# Side-chain swaps in a minibinder against CheY

The target is the bacterial chemotaxis protein CheY.

Target sequence: MPATQVLVVDDVRSERLLLRHALVDVEPAVEIVEADGHEGALAAYRRRPADVVFLDVVLRAATGLRTLEELLAFDPRAFVVMVSHHSTREHVLQALRLGARDFVVKPFSLQKLADILARAAHERRALTPLSP

Starting binder sequence: DPRRRRVDFLIEFVRHLRSSPNPDRVIRQYRDFIRQLFRRVFRRVRIDSGRADKIRPPDFFDNGGDLGRLLRDLERLRRRLR

Modelled complex:
């Protein structure tokens, strides 16, 4: 059974570490690739498309929404979850209109992460009928 | 072993915070999340040994805990999980 591939994009290393370990705690079999910005995220995704991308809204040199748009331009099926310190109604709606599949407010809920991973795995199985 | 993995993560995380220029913001914002992760570790240790009372759980985050002391306690706990 192939491991769920996760890309984590956040320019704050301590927050990236917390998310990585929370994901492993929820699903020990995940494979995680990390990027600390826009260019690294695009390069990592193009090299190996992830089953789910956790993408911080705020990146040092660019907005995560720009990265979301470029990921979806490359792969319209990209499963991107936006991650933010705060969730105004407008921020959430903007992300969803741009094509994000979900929005997570920091600090992370373990149950929310588990639900997201299950949805990404389910969507991958629907697109890849050889899945058990 | 999930307990071993959680302790290894906590060691890595605390080491990173000690070397970070601004650890207090992350500690305050993720306080409850970090406490949940520590609680899982502390609960298991208490069951196994009955002597986990020496490791201070997340209350140190509320009072500016000593990360050096926490790291030493986690490393001691890790050795007991061999």
């Amino acid at each position: 059974m192939p491991a769920t591939q996760v890309l984590v994009v956040d320019d704050v290393r301590s927050e990236r570490l917390l998310l990585r370990h929370a994901l492993v705690d929820v699903e020990p079999a995940v494979e995680i690739v990390e990027a600390d910005g826009h260019e690294g995220a695009l390069a990592a995704y193009r090299r190996r498309p992830a089953d789910v991308v956790f993408l911080d809204v705020v990146l040092r040199a660019a907005t995560g929404l720009r990265t979301l748009e470029e990921l979806l331009a490359f792969d319209p099926r990209a499963f991107v979850v936006m991650v933010s310190h705060h969730s105004t109604r407008e921020h959430v709606l903007q992300a969803l209109r741009l094509g994000a599949r979900d929005f997570v407010v920091k600090p992370f809920s373990l149950q929310k992460l588990a639900d997201i991973l299950a949805r990404a795995a389910h969507e991958r199985r629907a697109l890849t009928p050889l899945s058990p | 072993d999930p307990r071993r993995r959680r302790v290894d993560f906590l060691i890595e995380f605390v080491r990173h915070l000690r070397s970070s220029p601004n650890p207090d913001r992350v500690i305050r914002q993720y306080r409850d999340f970090i406490r949940q992760l520590f609680r899982r570790v502390f609960r298991r240790v208490r069951i196994d040994s009955g002597r986990a009372d020496k490791i201070r759980p997340p209350d140190f985050f509320d009072n500016g805990g000593d990360l050096g002391r926490l790291l030493r306690d986690l490393e001691r706990l890790r050795r007991r999980l061999r």

None of these binders has been made or assayed; all structures and binding effects are predictions.

## Trial 1: F33L

Swapping F33 for leucine in the binder's second helix is predicted to boost binding. Phenylalanine lies against CheY's L18, A22, F108 and L110, while leucine keeps only F108 and L110. The smaller side chain may let the binder settle differently, since its R5 gains a hydrogen bond to the target's V30 backbone and its E12 a salt bridge to target R13. This becomes the working design.

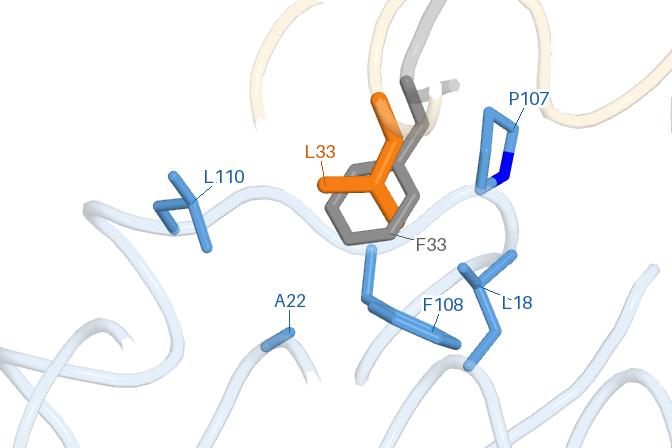
F33L, with the old side chain gray, the new one orange, and CheY's L18, A22, P107, F108 and L110 blue. Here and below, any dashes link polar atoms that lie close in one sampled model; the description keeps to bonds found in a majority of the models.

## Trial 2: L37A, R40Y, R44L

With L37A, R40Y and R44L in helix 2, predicted affinity is far lower. In the working design, L37 touches CheY's H21, A22, D25 and L110, R40 pairs with target D25, and R44 has no stable partner. The variant cannot be placed reliably, plausibly because it sheds both nonpolar bulk and a salt bridge. It is dropped.

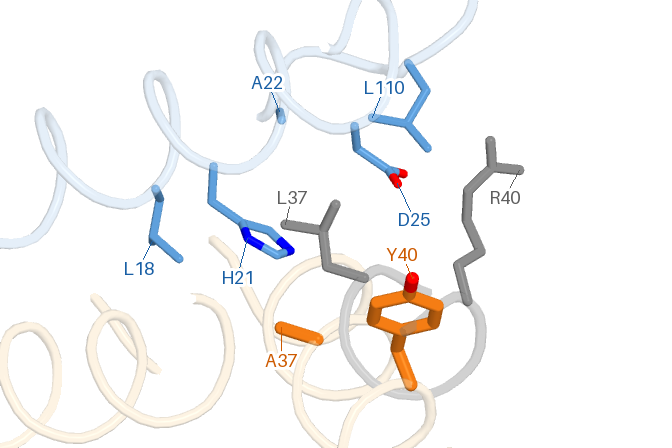
L37A and R40Y beside CheY's L18, H21, A22, D25 and L110.

## Trial 3: Q29R

Q29R, in helix 2, is predicted to be neutral. Arginine retains glutamine's hydrogen bond to target H85 and adds a salt bridge to target E15. The cost of desolvating and ordering a long, charged side chain may cancel the gain. Q29 stays.

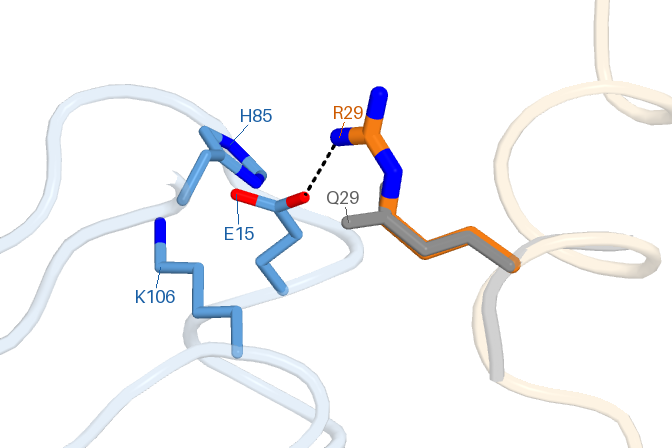
Q29R near CheY's E15, H85 and K106.

## Trial 4: L33F, L37G, R40L

Together, the helix 2 swaps L33F, L37G and R40L are predicted to be strongly deleterious, and no dependable binding mode emerges. The starting design accommodates F33, so suspicion falls on the others: glycine removes the packing at position 37 and may loosen the helix, while leucine cannot pair with target D25. None is kept.

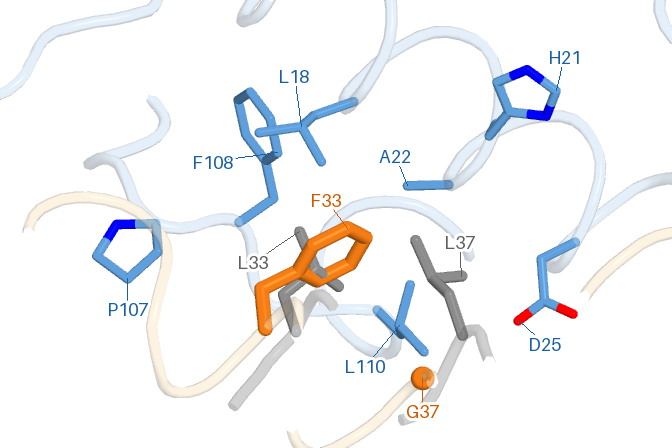
L33F and L37G with CheY's L18, H21, A22, D25, F108 and L110.

## Trial 5: F9T, R15E

The modelled interface improves greatly with F9T and R15E in helix 1. F9 rests on CheY's R20, H21 and V24; the smaller threonine stays against H21 and V24 and hydrogen-bonds to that histidine. Binder R6 gains packing on target V24 and P28, though binder E12 loses its bridge to target R13.

Position 15 makes no lasting contact either way, so threonine seems the likelier cause, but the swaps are not tried separately. Both enter the working design.

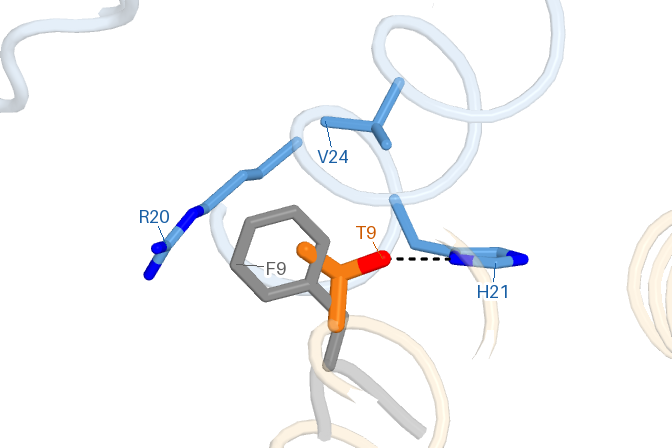
F9T against CheY's R20, H21 and V24.

## Trial 6: R6Q, E12R, Y30K

R6Q and E12R in helix 1, with Y30K in helix 2, are predicted to diminish binding sharply. Beforehand, R6 lies along CheY's V24, D25 and P28, E12 pairs with its R20, and Y30 hydrogen-bonds to its E15 amid L18, K106, P107 and F108. The variant has no trustworthy placement and is discarded. Lost packing and a positive charge facing target R20 could both contribute.

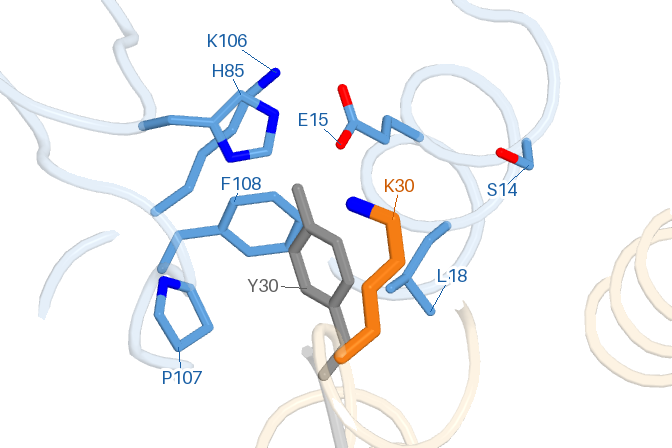
Y30K laid onto the earlier design's pose, near CheY's E15, L18, K106, P107 and F108.

## Trial 7: R3N, L37F, L70R

Predicted affinity is higher with R3N, L37F and L70R, in helices 1, 2 and 3 respectively. Like leucine, F37 touches CheY's H21, A22 and L110, but it trades the acidic D25 for the nonpolar L18, a more natural partner for an aromatic ring. That may explain the gain, although positions 3 and 70, which lack steady target contacts, could act indirectly. All three swaps carry forward.

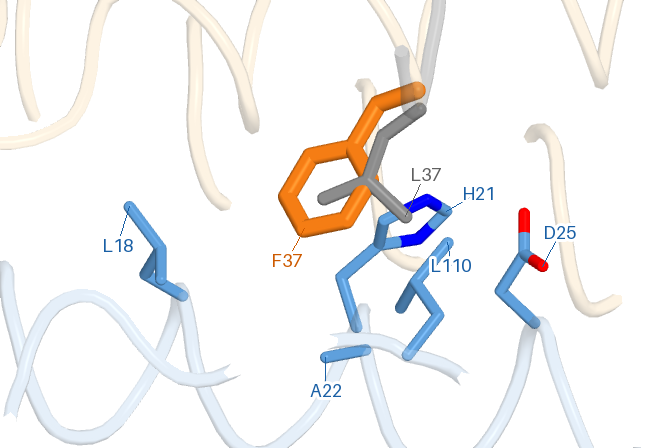
L37F among CheY's L18, H21, A22, D25 and L110.

## Trial 8: L33P

L33P is predicted to be very harmful. Leucine sits against target L18, F108 and L110, whereas the proline variant finds no convincing fit. Proline lacks the backbone NH needed for helical hydrogen bonding, so it probably distorts helix 2 where it meets this hydrophobic patch. L33 remains.

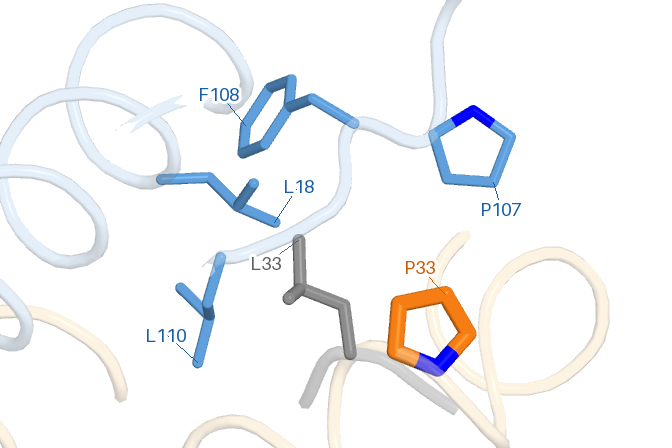
L33P overlaid on the earlier design's pose, with CheY's L18, P107, F108 and L110.

## Trial 9: R6E, Q36D, F37L

Under R6E, Q36D and F37L, the modelled interface deteriorates severely, leaving the binder's position uncertain. R6E would put an acid beside target D25, and Q36D a charge where glutamine leans on target L110. F37L gives up the ring that reaches target L18, though earlier designs tolerate leucine here. Their separate effects are unknown, and all are rejected.

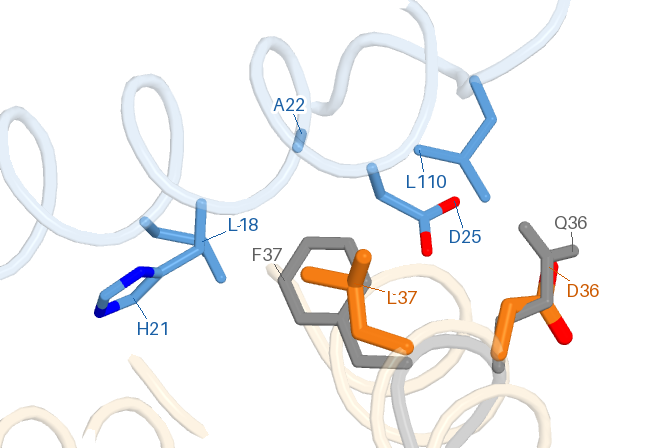
F37L and Q36D alongside CheY's L18, H21, A22, D25 and L110.

## Trial 10: V26L, Q29R, R35A

The helix 2 swaps V26L, Q29R and R35A leave predicted affinity about level. Leucine meets target S14 as valine does, and position 35 has no steady partner. R29 hydrogen-bonds to target H85, which Q29 now only grazes. Perhaps offsetting this, binder H16 loses its bond to the target's S14 backbone, and binder I34 leaves target L18. The working design stands.

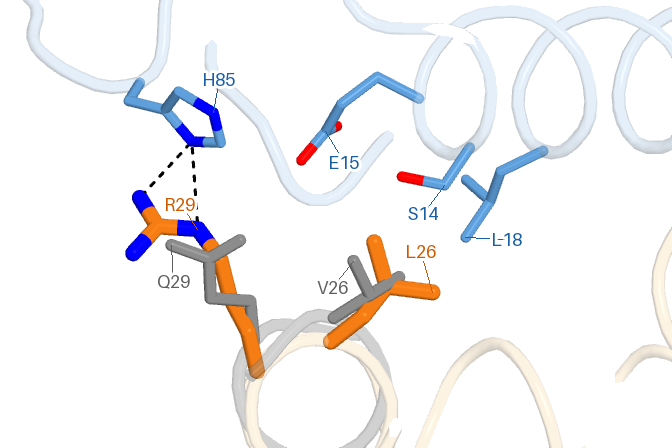
Q29R and V26L near CheY's S14, E15, L18 and H85.

## Trial 11: R5Q, R40H

Pairing R5Q in helix 1 with R40H in helix 2 is predicted to be highly deleterious. Although close to CheY's positively charged R20, binder R5 packs against target V24 and hydrogen-bonds to the backbone of P28 and V30. Binder R40 bridges to target D25. Shorter, largely uncharged replacements probably cannot maintain these links, but there is no reliable complex to inspect. Both arginines stay.

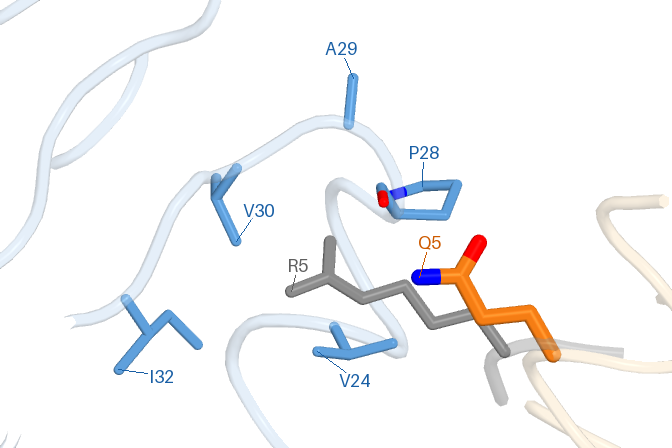
R5Q superimposed on the earlier design's pose, by CheY's V24, P28, A29, V30 and I32.

## Trial 12: Q29R

Tried alone on the present working design, Q29R is predicted to be harmless but brings no gain. Arginine turns a glancing contact with target H85 into packing and a hydrogen bond, while binder I34 slips off target L18. The swap is not adopted.

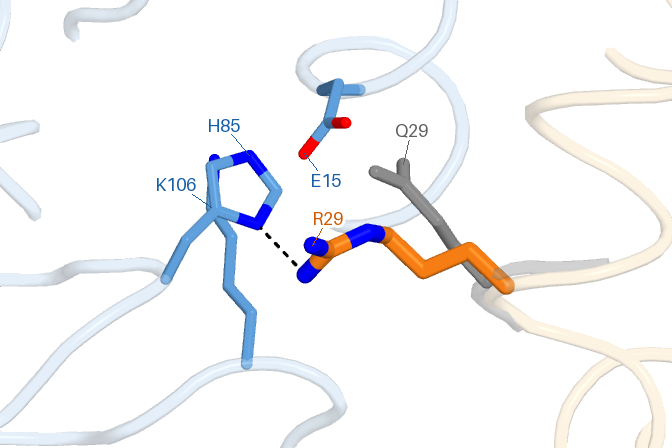
Q29R with CheY's E15, H85 and K106.

## Trial 13: V26L

By itself, V26L is predicted to be neutral. Either side chain touches target S14, and binder I34 again loses target L18. The extra carbon appears to find no useful new surface, so valine is retained.

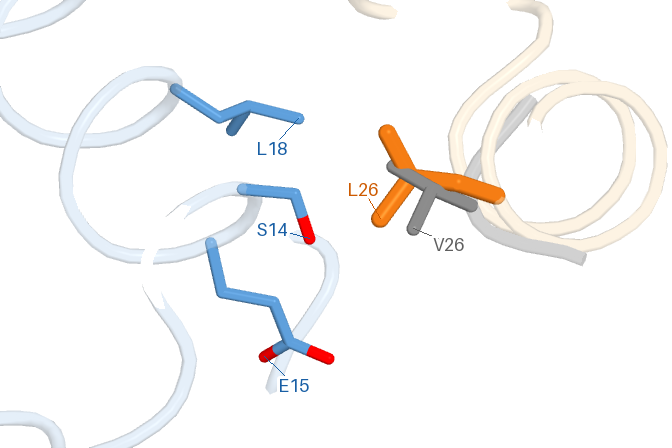
V26L beside CheY's S14, E15 and L18.

## Trial 14: P2A, Q29R

Predicted affinity hardly moves when P2A, at the start of helix 1, accompanies Q29R. Alanine preserves proline's contact with target P28, and R29 engages target E15 and H85. Binder R5 gains packing on target V30 as binder I34 loses target L18. Added polar contacts at position 29 again seem to count for little, and neither swap is kept.

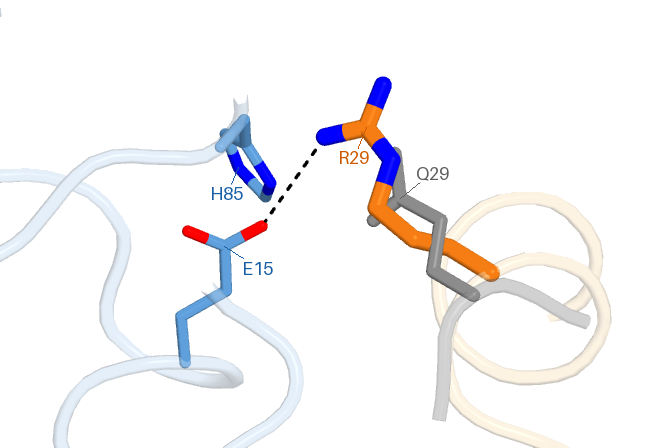
Q29R next to CheY's E15 and H85.

## Trial 15: Y30I

The helix 2 swap Y30I is predicted to diminish binding greatly. Tyrosine hydrogen-bonds to CheY's E15 and spreads across E15, L18, K106 and P107; isoleucine reaches only L18. Binder I34 also loses that leucine, and a new salt bridge from binder R6 to target D25 does not compensate. Hydrophobicity alone seems insufficient without tyrosine's reach, ring or hydroxyl. Y30 stays.

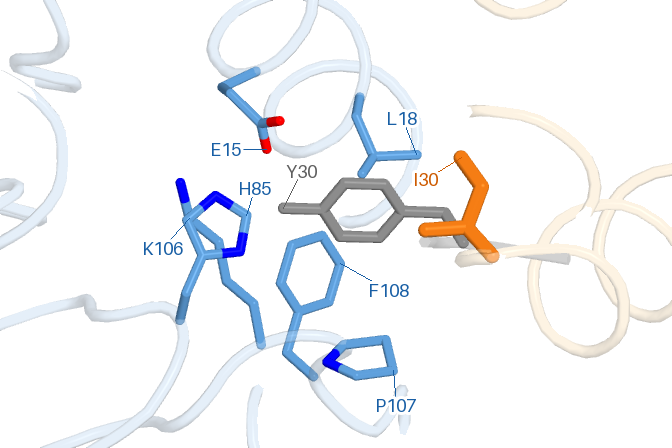
Y30I amid CheY's E15, L18, H85, K106, P107 and F108.

## Trial 16: G65S

G65S, in a binder loop, leaves predicted binding essentially unchanged. Neither glycine nor serine makes steady contact with CheY. Binder I34 parts from target L18 here too, suggesting that this contact is marginal. The swap is set aside.

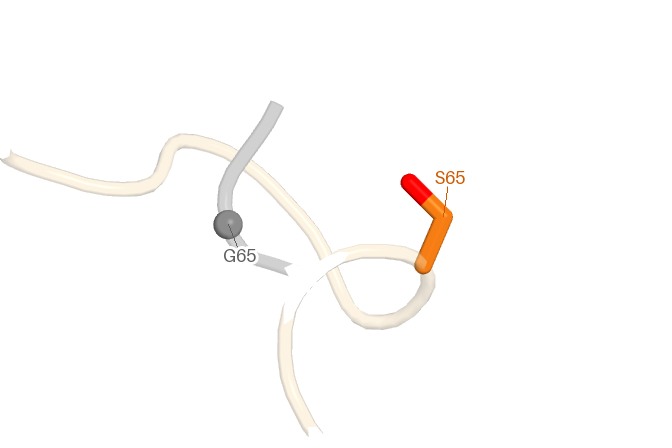
G65S, with the old binder laid onto the new pose and no CheY residue close enough to draw.

## The resulting design

The best design overall comes from trial 7 and carries R3N, F9T, R15E, F33L, L37F and L70R. Its predicted affinity is far higher than the starting binder's, and its interface is modelled with confidence.

Final binder sequence: DPNRRRVDTLIEFVEHLRSSPNPDRVIRQYRDLIRQFFRRVFRRVRIDSGRADKIRPPDFFDNGGDLGRRLRDLERLRRRLR

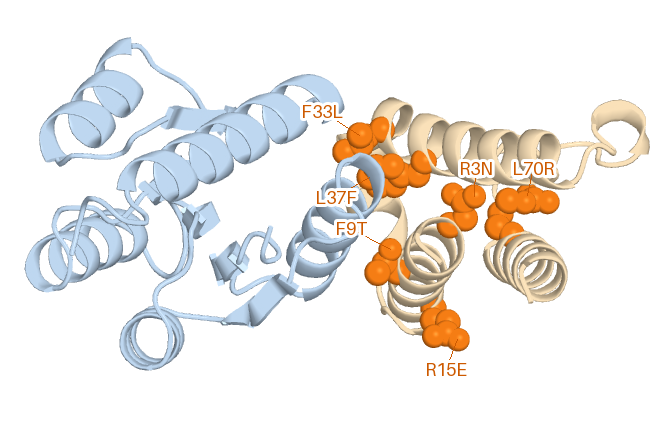
The final complex, with CheY pale blue, the binder pale orange and side chains that differ from the start as orange spheres.

## What CheY wants from a binder

The predictions favor a nonpolar face on binder helix 2 covering CheY's L18, A22, F108 and L110. Leucine is preferred to phenylalanine at 33, and tyrosine to isoleucine at 30, where it bonds to target E15. Single swaps support both preferences. Phenylalanine appears to suit 37, and the small, hydrogen-bonding threonine to suit 9, opposite target H21, although each arrives with other swaps.

Around this core, the favored models keep binder R5 and R6 along the target's V24 to V30 stretch, binder E12 paired with target R20, and binder R40 and R44 paired with target D25. The binder's F13 and H16, never varied, cover the target's L17 and L18 and its R13 and S14, respectively.

The predictions argue against proline at 33 and, from combined swaps only, against alanine or glycine at 37, charge reversal at 6 or 12, and replacing the arginines at 5 and 40. Leucine at 26, arginine at 29 and serine at 65 are tolerated without predicted benefit.